# Reading a Surface of Archaeal Translation Initiation Factor 6, One Substitution at a Time

A lone asparagine sits on a helix with a leucine and an isoleucine for neighbours, a polar group in a mostly greasy patch. It belongs to Translation initiation factor 6 from Archaea, and any binder that covers this patch has to deal with it.

Target sequence: MVHVDKINFKGDPNIGLYALATDSFVLIGEELNKKQTELLKEVFQVPIITSKIYGTPFAGIFCSANKEVLLVPDLIFDSEFKSLKKQLKDIVKVKKFKTVHTALGNTILVNDTHAIVSSDFSTEEMRKIEKIMDVKIKKIEIAESNVPGAYGILTNKGAIFGSITSDPSVEELEKYLKIEVGIGTISTGSSIISSGVIANSNGFLVSDNSSGFEIGRVDESLGFIGK

That residue is Asn106. Around it lie Leu17, Ile61 and Phe62 on helices, and loops carrying Tyr54, Phe58, Leu75 and Thr102. The binder is an 82-residue minibinder that meets this surface mainly with its second and third helices.

Starting binder: MEKEREREKKLRIIRKEVKEILEDIVDKYGDDPELVRDLKIIVKSFSEQLTFYAGILSEESVEEFIELIRRVVEEYARRKRR

Folding the sequences together gives this model.
């Protein structure tokens, strides 16, 4: 039983740009070979869904999801939207979200109970996300940035944020999420954690240029390594 | 050094292509100031995300992302003007 492994997509270690995982499904924007498909099934233990977004592989940048919904940008191609609805028919609803903040994966960091969203969202947009995804919602600045989904991984089991996240932000995150959060890097020193990690509560994949220390930090922060 | 040189090269490509997209928007849609305003916001939103990732994306991925911006601009304009 494998809960962690290293991977790349066509030699690209930035695997999190091309994928998102939840405890309900995994969405992949790149084509997988047979070995990769079996690895993802073993690690994540949920259905694997494949789709381009805007004709690109960047599903991790443009989509956000939890058990209630896969949110996709409003201007997604009709063929992509129809394909996603068909593949996810008995798993989650697929909804378009109309916003100028089109990078939904970067701007909405979410699990099945909580969301941390970009300061760029209006109050009305926040209320829509809260209702659609059925979560508590809050704006928390991470790494002095408006892209909490790029600097963090949040599962139903744990959380890790990039090492440039300030101590006040860590304290705010821990109070809001009611868990200890990890701080680390990926891909040999990057604080853009989500670019190098695809994770759910069952396991994670990590960029293949990550060090053993970086991987161990993610493993601990996401709650897989116990005492 | 080579990583910084590669990142700077990609940033120059992004700045050049975004400027061209914005100029094309004004040229093509300049008679509709509300549409131009909306399109500029959309382009800035996408270009900020592309710039954020410039240090880790390949040149091919940067070009793919730029083409994405052009398609979104065209689709938004098409829906608004029917």
């Amino acid at each position: 039983m494998v809960h962690v492994d290293k991977i790349n997509f066509k030699g690209d270690p930035n695997i999190g740009l091309y994928a998102l995982a939840t405890d309900s499904f995994v969405l992949i924007g790149e084509e997988l070979n047979k070995k990769q498909t079996e690895l993802l099934k073993e690690v994540f233990q949920v259905p694997i869904i494949t789709s381009k977004i805007y004709g690109t592989p960047f599903a991790g940048i443009f989509c956000s999801a939890n058990k209630e919904v896969l949110l996709v940008p409003d201007l997604i191609f009709d063929s992509e939207f129809k394909s996603l609805k068909k593949q996810l028919k008995d798993i989650v609803k697929v909804k378009k979200f109309k916003t100028v903040h089109t990078a939904l994966g970067n701007t909405i960091l979410v699990n099945d109970t909580h969301a941390i969203v970009s300061s760029d969202f209006s109050t009305e947009e926040m209320r829509k996300i809260e209702k659609i995804m059925d979560v508590k919602i809050k704006k928390i600045e991470i790494a002095e940035s408006n892209v909490p989904g790029a600097y963090g991984i949040l599962t139903n089991k744990g959380a890790i944020f990039g090492s440039i996240t300030s101590d006040p932000s860590v304290e705010e995150l821990e109070k809001y999420l009611k868990i200890e959060v990890g701080i680390g890097t990926i891909s040999t020193g990057s604080s853009i954690i989500s670019s190098g990690v695809i994770a759910n509560s069952n396991g994670f994949l990590v960029s293949d240029n990550s060090s053993g220390f970086e991987i161990g930090r993610v493993d601990e922060s996401l709650g897989f390594i116990g005492k | 050094m080579e990583k910084e040189r590669e990142r700077e090269k990609k940033l120059r490509i992004i700045r050049k292509e975004v400027k061209e997209i914005l100029e094309d928007i004004v040229d093509k849609y300049g008679d509709d100031p509300e549409l131009v305003r909306d399109l500029k916001i959309i382009v800035k939103s996408f270009s900020e995300q592309l710039t954020f990732y410039a240090g880790i994306l390949s040149e091919e991925s940067v070009e793919e992302f730029i083409e994405l911006i052009r398609r979104v601009v065209e689709e938004y304009a098409r829906r608004k003007r029917r």

At the start, the binder's Gln49 and Tyr53 both hydrogen-bond to Asn106. Structures and outcomes alike are computed here, not measured, so experiments could disagree with them. Each mutant below is compared with the baseline, the best design so far.

## 1. Leu68→Ala

Leu68, on the binder's helix 3, touches the target's Tyr54, Thr56 and Phe62. What happens when Leu68→Ala trims it to a single methyl group?

The mutant is predicted to bind better, and Ala68 joins the baseline. Only slight contact with Tyr54 and Thr56 remains, but nearby Arg71 now reaches the target's Phe77 and Val72 reaches Leu75. Perhaps the smaller residue lets its neighbours settle closer.

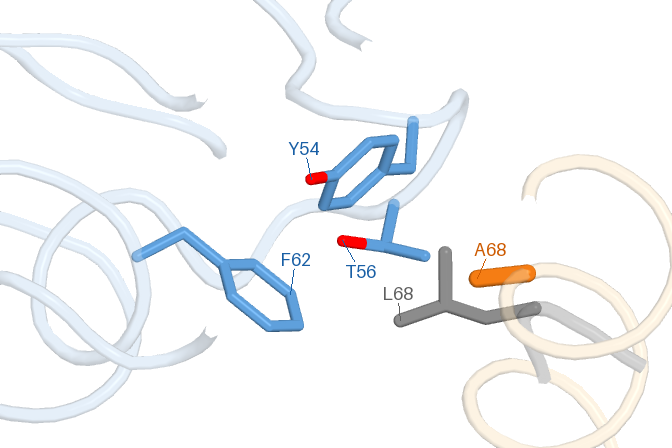
Leu68→Ala near the target's Tyr54, Thr56 and Phe62, with the old side chain in gray, the new one in orange and target residues in blue. These views use one predicted model apiece and draw its polar contacts as dashes; only those that persist from model to model count as bonds in the text.

## 2. Gln49→Phe + Tyr53→Phe

On helix 2, Gln49 lies against the target's Ala103 and hydrogen-bonds to Asn106. Tyr53 bonds to Asn106 too, while touching Leu17 and Ile61. How does the binder fare if both become phenylalanine?

Predicted affinity falls sharply, and the baseline stays put. Phe49 contacts Ile61 and Ala103, and Phe53 still touches Leu17 and Asn106, but both hydrogen bonds to Asn106 are gone. Leaving that polar group unpaired is a likely cost, though the pair cannot say which substitution matters more.

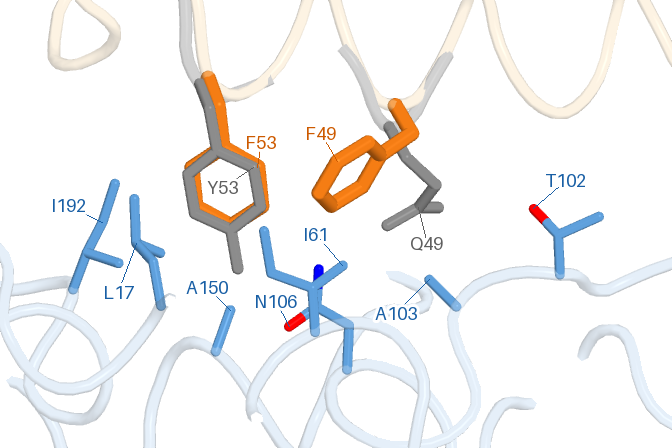
Gln49→Phe and Tyr53→Phe near the target's Leu17, Ile61, Ala103 and Asn106.

## 3. Phe46→Leu

Phe46, also on helix 2, spans the target's Tyr54, Phe62 and Thr102. Does Phe46→Leu, which swaps a ring for a smaller nonpolar chain, change much?

It is predicted to be roughly neutral, so Phe46 stays. Leu46 keeps only the contact with Phe62. Staying nonpolar there may make up for the lost reach.

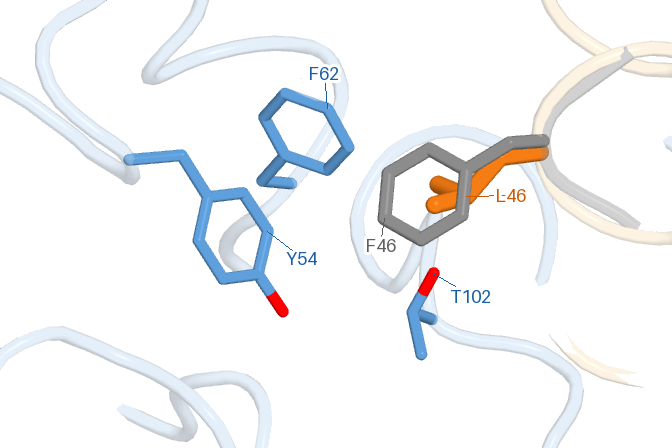
Phe46→Leu near the target's Tyr54, Phe62 and Thr102.

## 4. Phe52→Tyr

Further along helix 2, Phe52 nestles among the target's Val147, Ala150, Tyr151 and Ile192. What does one added hydroxyl do in Phe52→Tyr?

Almost nothing, by prediction: the mutant binds about as tightly as the baseline, which is unchanged. Tyr52 keeps Val147 and Tyr151, while the binder's Tyr53 picks up Ile192 and Leu57 picks up Leu17. The aromatic ring, common to both versions, probably does most of the work.

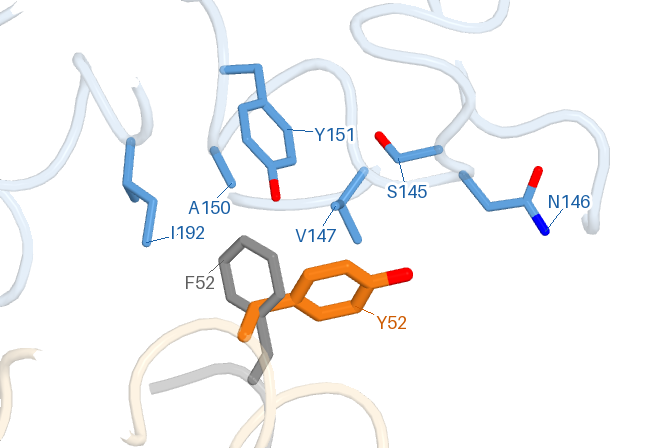
Phe52→Tyr near the target's Val147, Ala150, Tyr151 and Ile192.

## 5. Phe46→Tyr + Arg71→Met

Back at Phe46, with its contacts to the target's Tyr54, Phe62 and Thr102, the ring now gains a hydroxyl. At the same time Arg71 on helix 3, which lies against Phe77, becomes methionine. Where does this pair land?

It is predicted to weaken binding, and neither substitution is kept. Tyr46 loses Tyr54 but gains a hydrogen bond to Thr102, and Met71 still touches Phe77. These contacts do not explain the drop; a hydroxyl that is costly to bury beside Phe62 is one possibility.

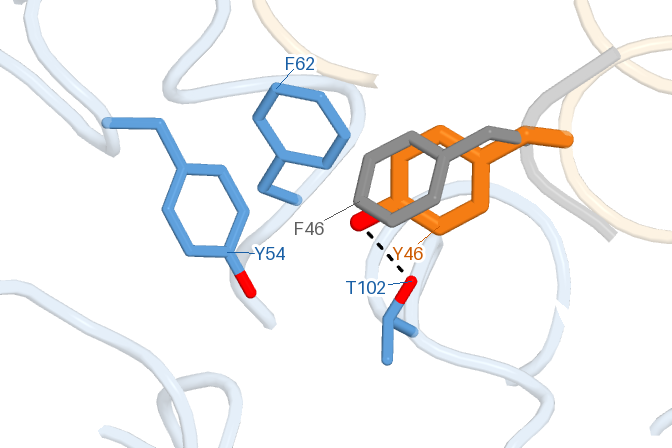
Phe46→Tyr near the target's Tyr54, Phe62 and Thr102.

## 6. Phe65→Leu

Phe65 on helix 3 meets two aromatic residues of the target, Phe58 and Phe62. Is a ring needed to meet rings, or will Phe65→Leu serve?

The predicted change is negligible, and Phe65 remains in the baseline. Leu65 touches the same two phenylalanines, so nonpolar bulk seems to be enough to hold this level.

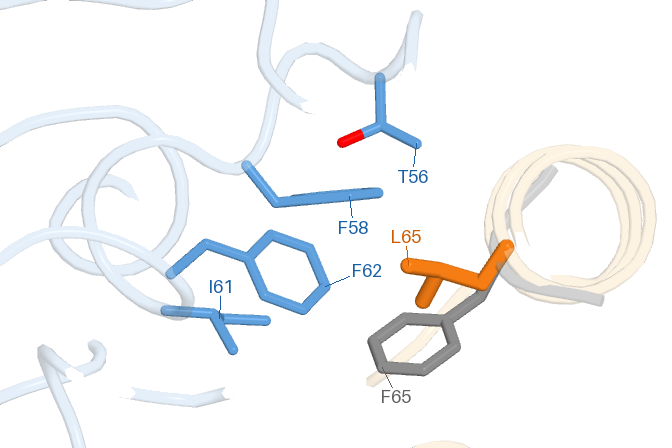
Phe65→Leu near the target's Phe58, Ile61 and Phe62.

## 7. Gln49→Asp + Phe65→Trp

Two familiar positions change together. Gln49, bonded to the target's Asn106 and resting on Ala103, becomes a shorter, negatively charged aspartate; Phe65, set against Phe58 and Phe62, becomes the larger tryptophan. What is the combined effect?

The mutant is predicted to bind more tightly, and both substitutions enter the baseline. Asp49 hydrogen-bonds to Thr102 and to the backbone of Ala103, while Trp65 adds Ile61 to its two phenylalanines. Better polar pairing and a broader aromatic surface could each contribute, but the shares are not separated.

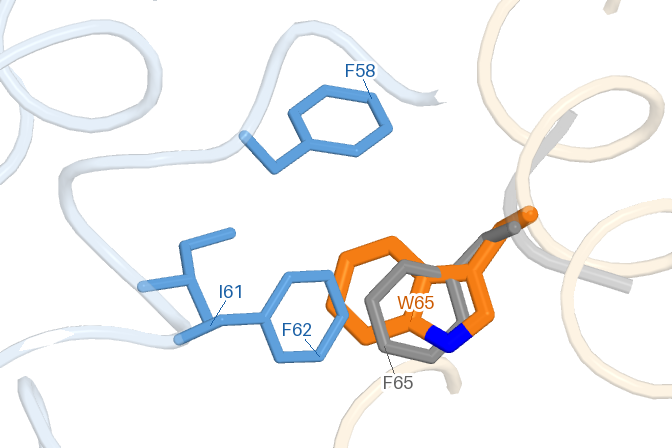
Phe65→Trp near the target's Phe58, Ile61 and Phe62.

## 8. Phe46→Thr + Ser61→Trp

Phe46 still covers the target's Tyr54, Phe62 and Thr102, whereas Ser61, at the helix 3 end of the site, has only faint contact with Tyr18 and Phe58. What if the large residue becomes small and the small one large?

Predicted affinity falls, and the baseline holds. Trp61 hydrogen-bonds to Tyr18 and touches Pro57 and Phe58, but Thr46 keeps only Thr102, and the binder's Ser45 and Asp49 lose hydrogen bonds there. The lost nonpolar cover at position 46 may outweigh the gains, though the two effects are mixed.

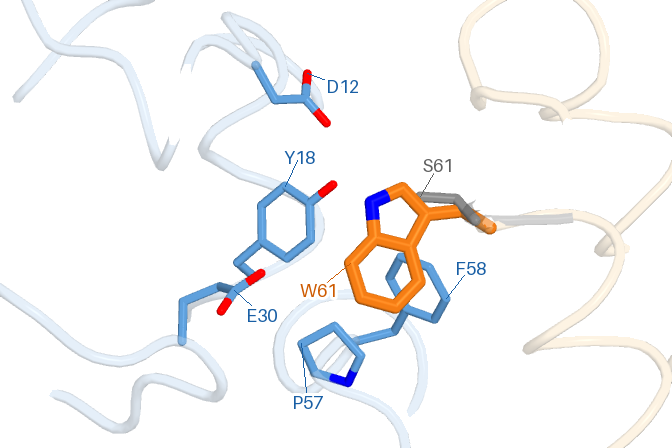
Ser61→Trp near the target's Tyr18, Pro57 and Phe58.

## 9. Glu75→Arg

Glu75 on helix 3 sits close to the target's Asp78, negative beside negative. What does reversing the charge with Glu75→Arg achieve?

Little, it seems: the substitution is predicted to be neutral and is not carried forward. Arg75 forms a salt bridge with Asp78, bonds to the backbone of Leu75 and Ile76, and touches Phe77. Yet the binder's Arg79 loses its bonds to the backbone of Asp74 and Ile76, so the gains may simply be offset.

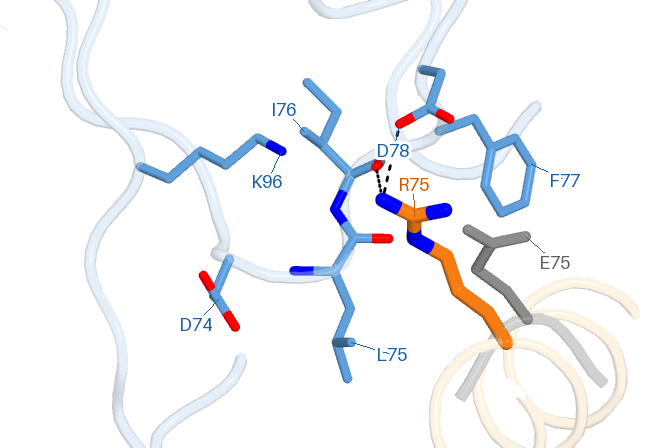
Glu75→Arg near the target's Asp74, Leu75, Ile76, Phe77, Asp78 and Lys96.

## 10. Phe46→Gly + Tyr53→Phe

This mutant removes the whole side chain at Phe46, which touches the target's Tyr54, Phe62 and Thr102. It also strips the hydroxyl from Tyr53, which bonds to Asn106 and contacts Leu17 and Ile61. How does it compare?

It is predicted to bind far more weakly, leaving the baseline as it was. Gly46 makes no lasting contact, and Phe53 touches Leu17, Asn106 and Ile192 without the hydrogen bond. Lost nonpolar cover and an unpaired Asn106 are both plausible causes, and they cannot be told apart here.

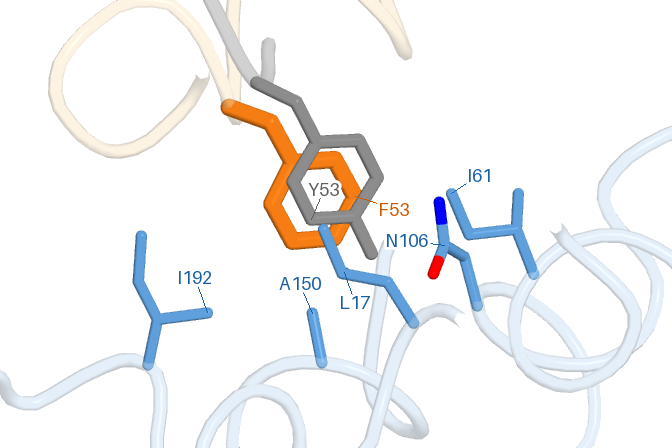
Tyr53→Phe near the target's Leu17, Ile61, Asn106 and Ile192.

## 11. Val72→Ile

Val72 on helix 3 touches the target's Tyr54 and Leu75. Does the one extra carbon of Val72→Ile find anything useful?

Apparently not: predicted affinity barely moves, and valine stays. Ile72 meets the same two residues, and the binder's Ser45 drops a bond to the backbone of Thr102. With such similar side chains, a small effect is unsurprising.

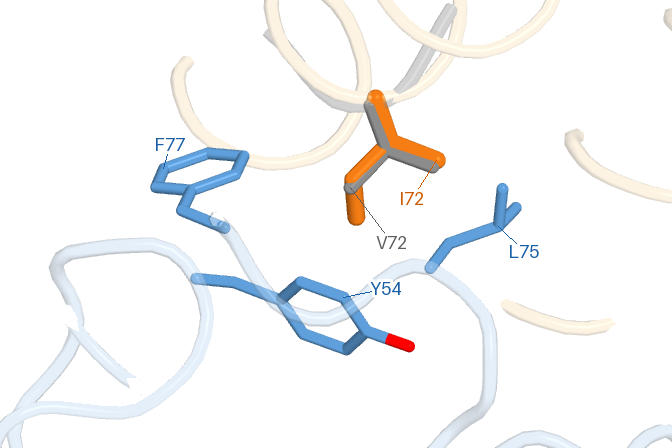
Val72→Ile near the target's Tyr54, Leu75 and Phe77.

## 12. Arg78→Tyr + Arg79→Ile

Arg78 has only faint contact with the target's Asp78. Arg79 does more: it forms a salt bridge with Asp78 and bonds to the backbone of Asp74 and Ile76, though it also lies near the like-charged Lys96. What follows when both positive charges go?

The pair is predicted to be neutral overall, and both arginines stay. Neither Tyr78 nor Ile79 holds a steady contact with the target. Arg79's attractions may be worth little on balance, with Lys96 close by.

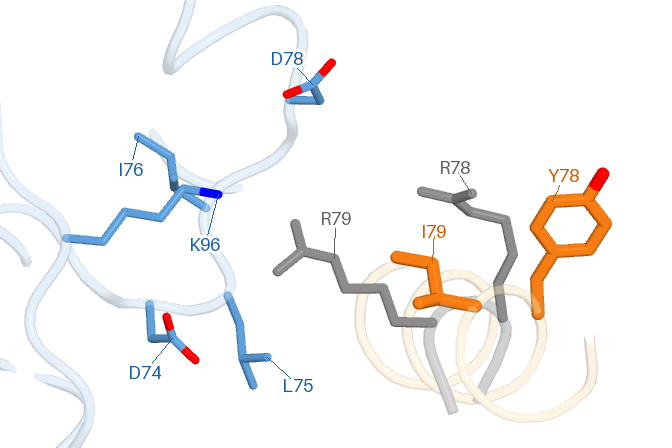
Arg78→Tyr and Arg79→Ile near the target's Asp74, Leu75, Ile76, Asp78 and Lys96.

## 13. Ser61→Leu

Ser61 makes only faint contact with the target's Tyr18 and Phe58. Is there something to gain from a nonpolar side chain, as in Ser61→Leu?

The prediction shows no real difference, so serine remains. Leu61 does lie against Phe58, but one more nonpolar contact appears to add little here.

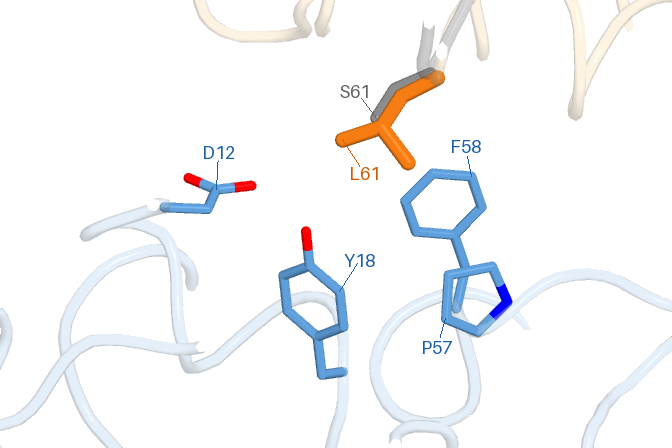
Ser61→Leu near the target's Tyr18, Pro57 and Phe58.

## 14. Tyr76→Leu

Tyr76 on helix 3 has one partner, the target's Leu75. Would Tyr76→Leu meet it equally well?

Yes, by prediction: binding is about as tight as before, and the baseline is unchanged. Leu76 keeps the contact, while Arg79 trades its salt bridge with Asp78 for one with Asp74. A nonpolar partner for Leu75 seems to suffice, ring or not.

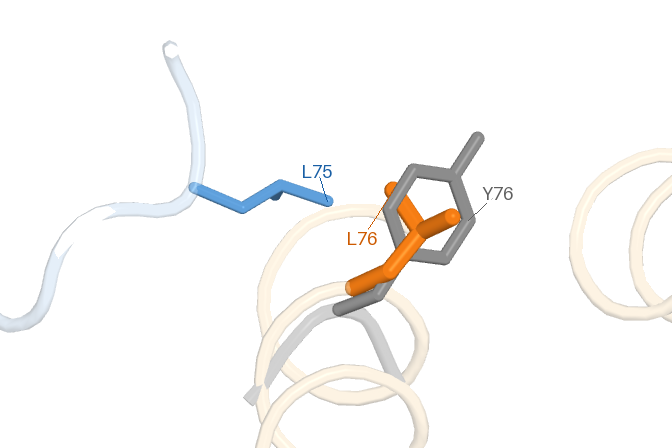
Tyr76→Leu near the target's Leu75.

## 15. Arg71→Leu

Arg71 lies against the target's Phe77. What becomes of that contact when Arg71→Leu removes the charge?

It persists, and the substitution is predicted to be neutral; arginine stays. The charge probably matters little where the partner is a nonpolar ring.

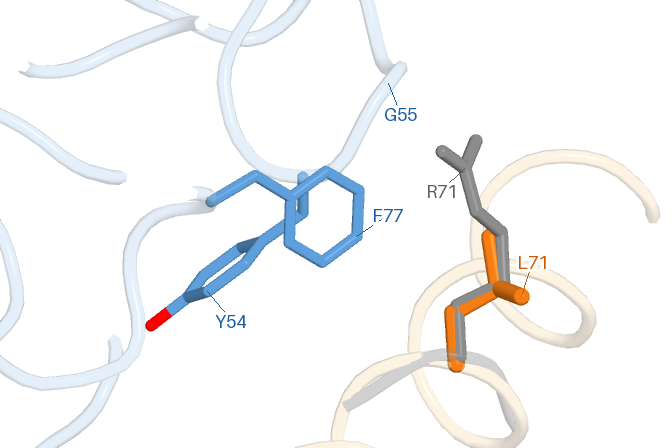
Arg71→Leu near the target's Tyr54, Gly55 and Phe77.

## 16. Phe46→Leu + Ser61→Leu

Here Phe46, with its contacts to the target's Tyr54, Phe62 and Thr102, and Ser61, with its faint ones to Tyr18 and Phe58, both become leucine. Do the two add up to anything?

Predicted binding stays level with the baseline, which is kept. Leu46 holds Phe62 and Leu61 meets Phe58, while Ser45 and Asp49 each lose a backbone-directed hydrogen bond. Nonpolar contact at both places may balance those losses.

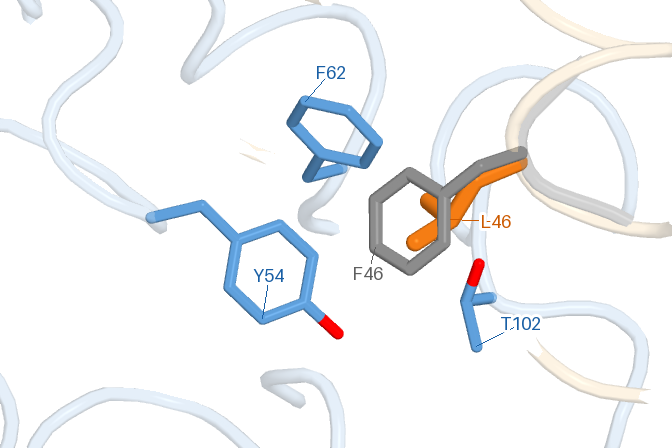
Phe46→Leu near the target's Tyr54, Phe62 and Thr102.

## 17. Asp49→Ala + Ile56→Leu

Asp49 hydrogen-bonds to the target's Thr102 and to the backbone of Ala103. Ile56, in the loop between helices, touches Asn14 and bonds to it through its own backbone. What changes with Asp49→Ala and Ile56→Leu together?

The mutant is predicted to bind about equally well, and the baseline stands. Ala49 touches Ile61, and Leu56 keeps its backbone bond and adds Ile192. The whole binder also shifts on the surface, so the contacts give no clean explanation.

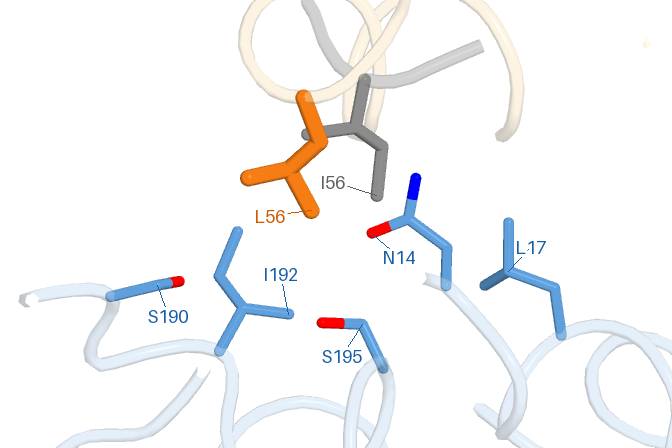
Ile56→Leu near the target's Asn14, Leu17, Ile192 and Ser195.

## 18. Phe52→Gln + Ser61→Tyr

Phe52 fills the space among the target's Val147, Ala150, Tyr151 and Ile192, while Ser61 only grazes Tyr18 and Phe58. How does a polar chain at the first position pair with a ring at the second?

Predicted affinity drops, and neither substitution is kept. Tyr61 touches Tyr18, Pro57 and Phe58 and hydrogen-bonds to Glu30, but Gln52 retains only a hydrogen bond to Tyr151. Lost nonpolar contact at position 52 is the likelier cause, though not an isolated one.

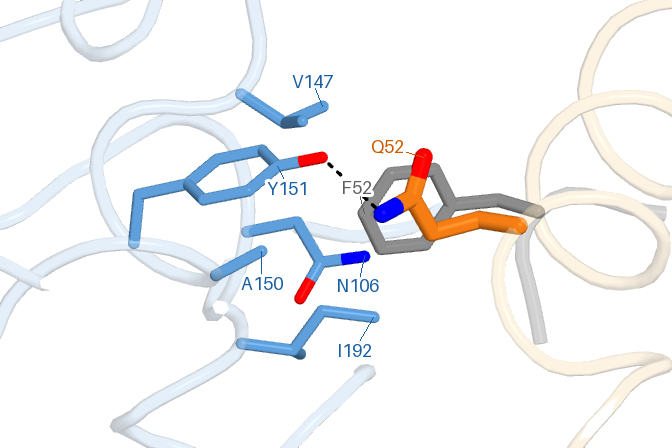
Phe52→Gln near the target's Val147, Ala150, Tyr151 and Ile192.

## The design that stands

The best design is the mutant from section 7, carrying Leu68→Ala, Gln49→Asp and Phe65→Trp. It is predicted to bind far more tightly than the starting binder.

Final binder: MEKEREREKKLRIIRKEVKEILEDIVDKYGDDPELVRDLKIIVKSFSEDLTFYAGILSEESVEEWIEAIRRVVEEYARRKRR

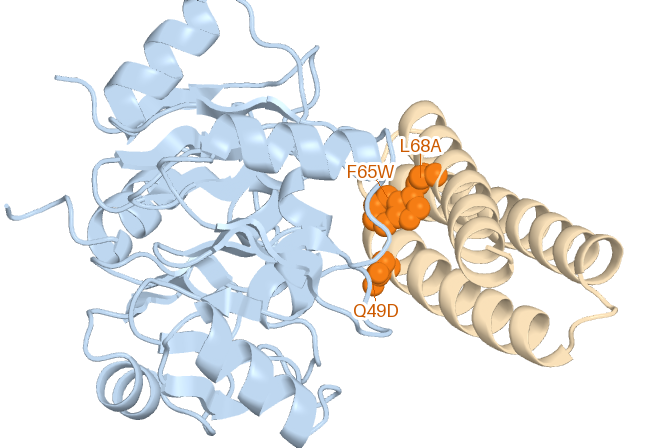
The whole final complex, with the target in pale blue, the binder in pale orange and the side chains that differ from the start as orange spheres.

## What this target wants from a binder

The predictions favor a nonpolar core on helix 2 with a few well-placed polar groups. Position 53 wants tyrosine, which covers Leu17 and Ile61 while bonding to Asn106; both mutants without its hydroxyl fall far behind, though each carries a second substitution. Position 52 wants an aromatic ring, Phe or Tyr, for the pocket around Val147 and Tyr151. Position 46 wants a nonpolar side chain, Phe or Leu, over Phe62; Tyr, Thr and Gly appear only in weaker mutants, always with a partner.

Position 49 looks best with something polar and compact. Asp arrives with an improvement, but Ala later does no visible harm in a shifted pose, so its value is uncertain. On helix 3, position 65 wants a broad nonpolar surface against Phe58 and Phe62: Leu matches Phe, and Trp is part of an improved pair. Position 68 favors a small alanine.

The edge near Leu75, Phe77 and Asp78 is forgiving, and substitutions at 71, 72, 75 and 76 each change little alone. What the predictions advise against is leaving Asn106 without a partner, putting polar chains where nonpolar ones cover the target, and counting on extra contacts at position 61 to make up for losses in the core.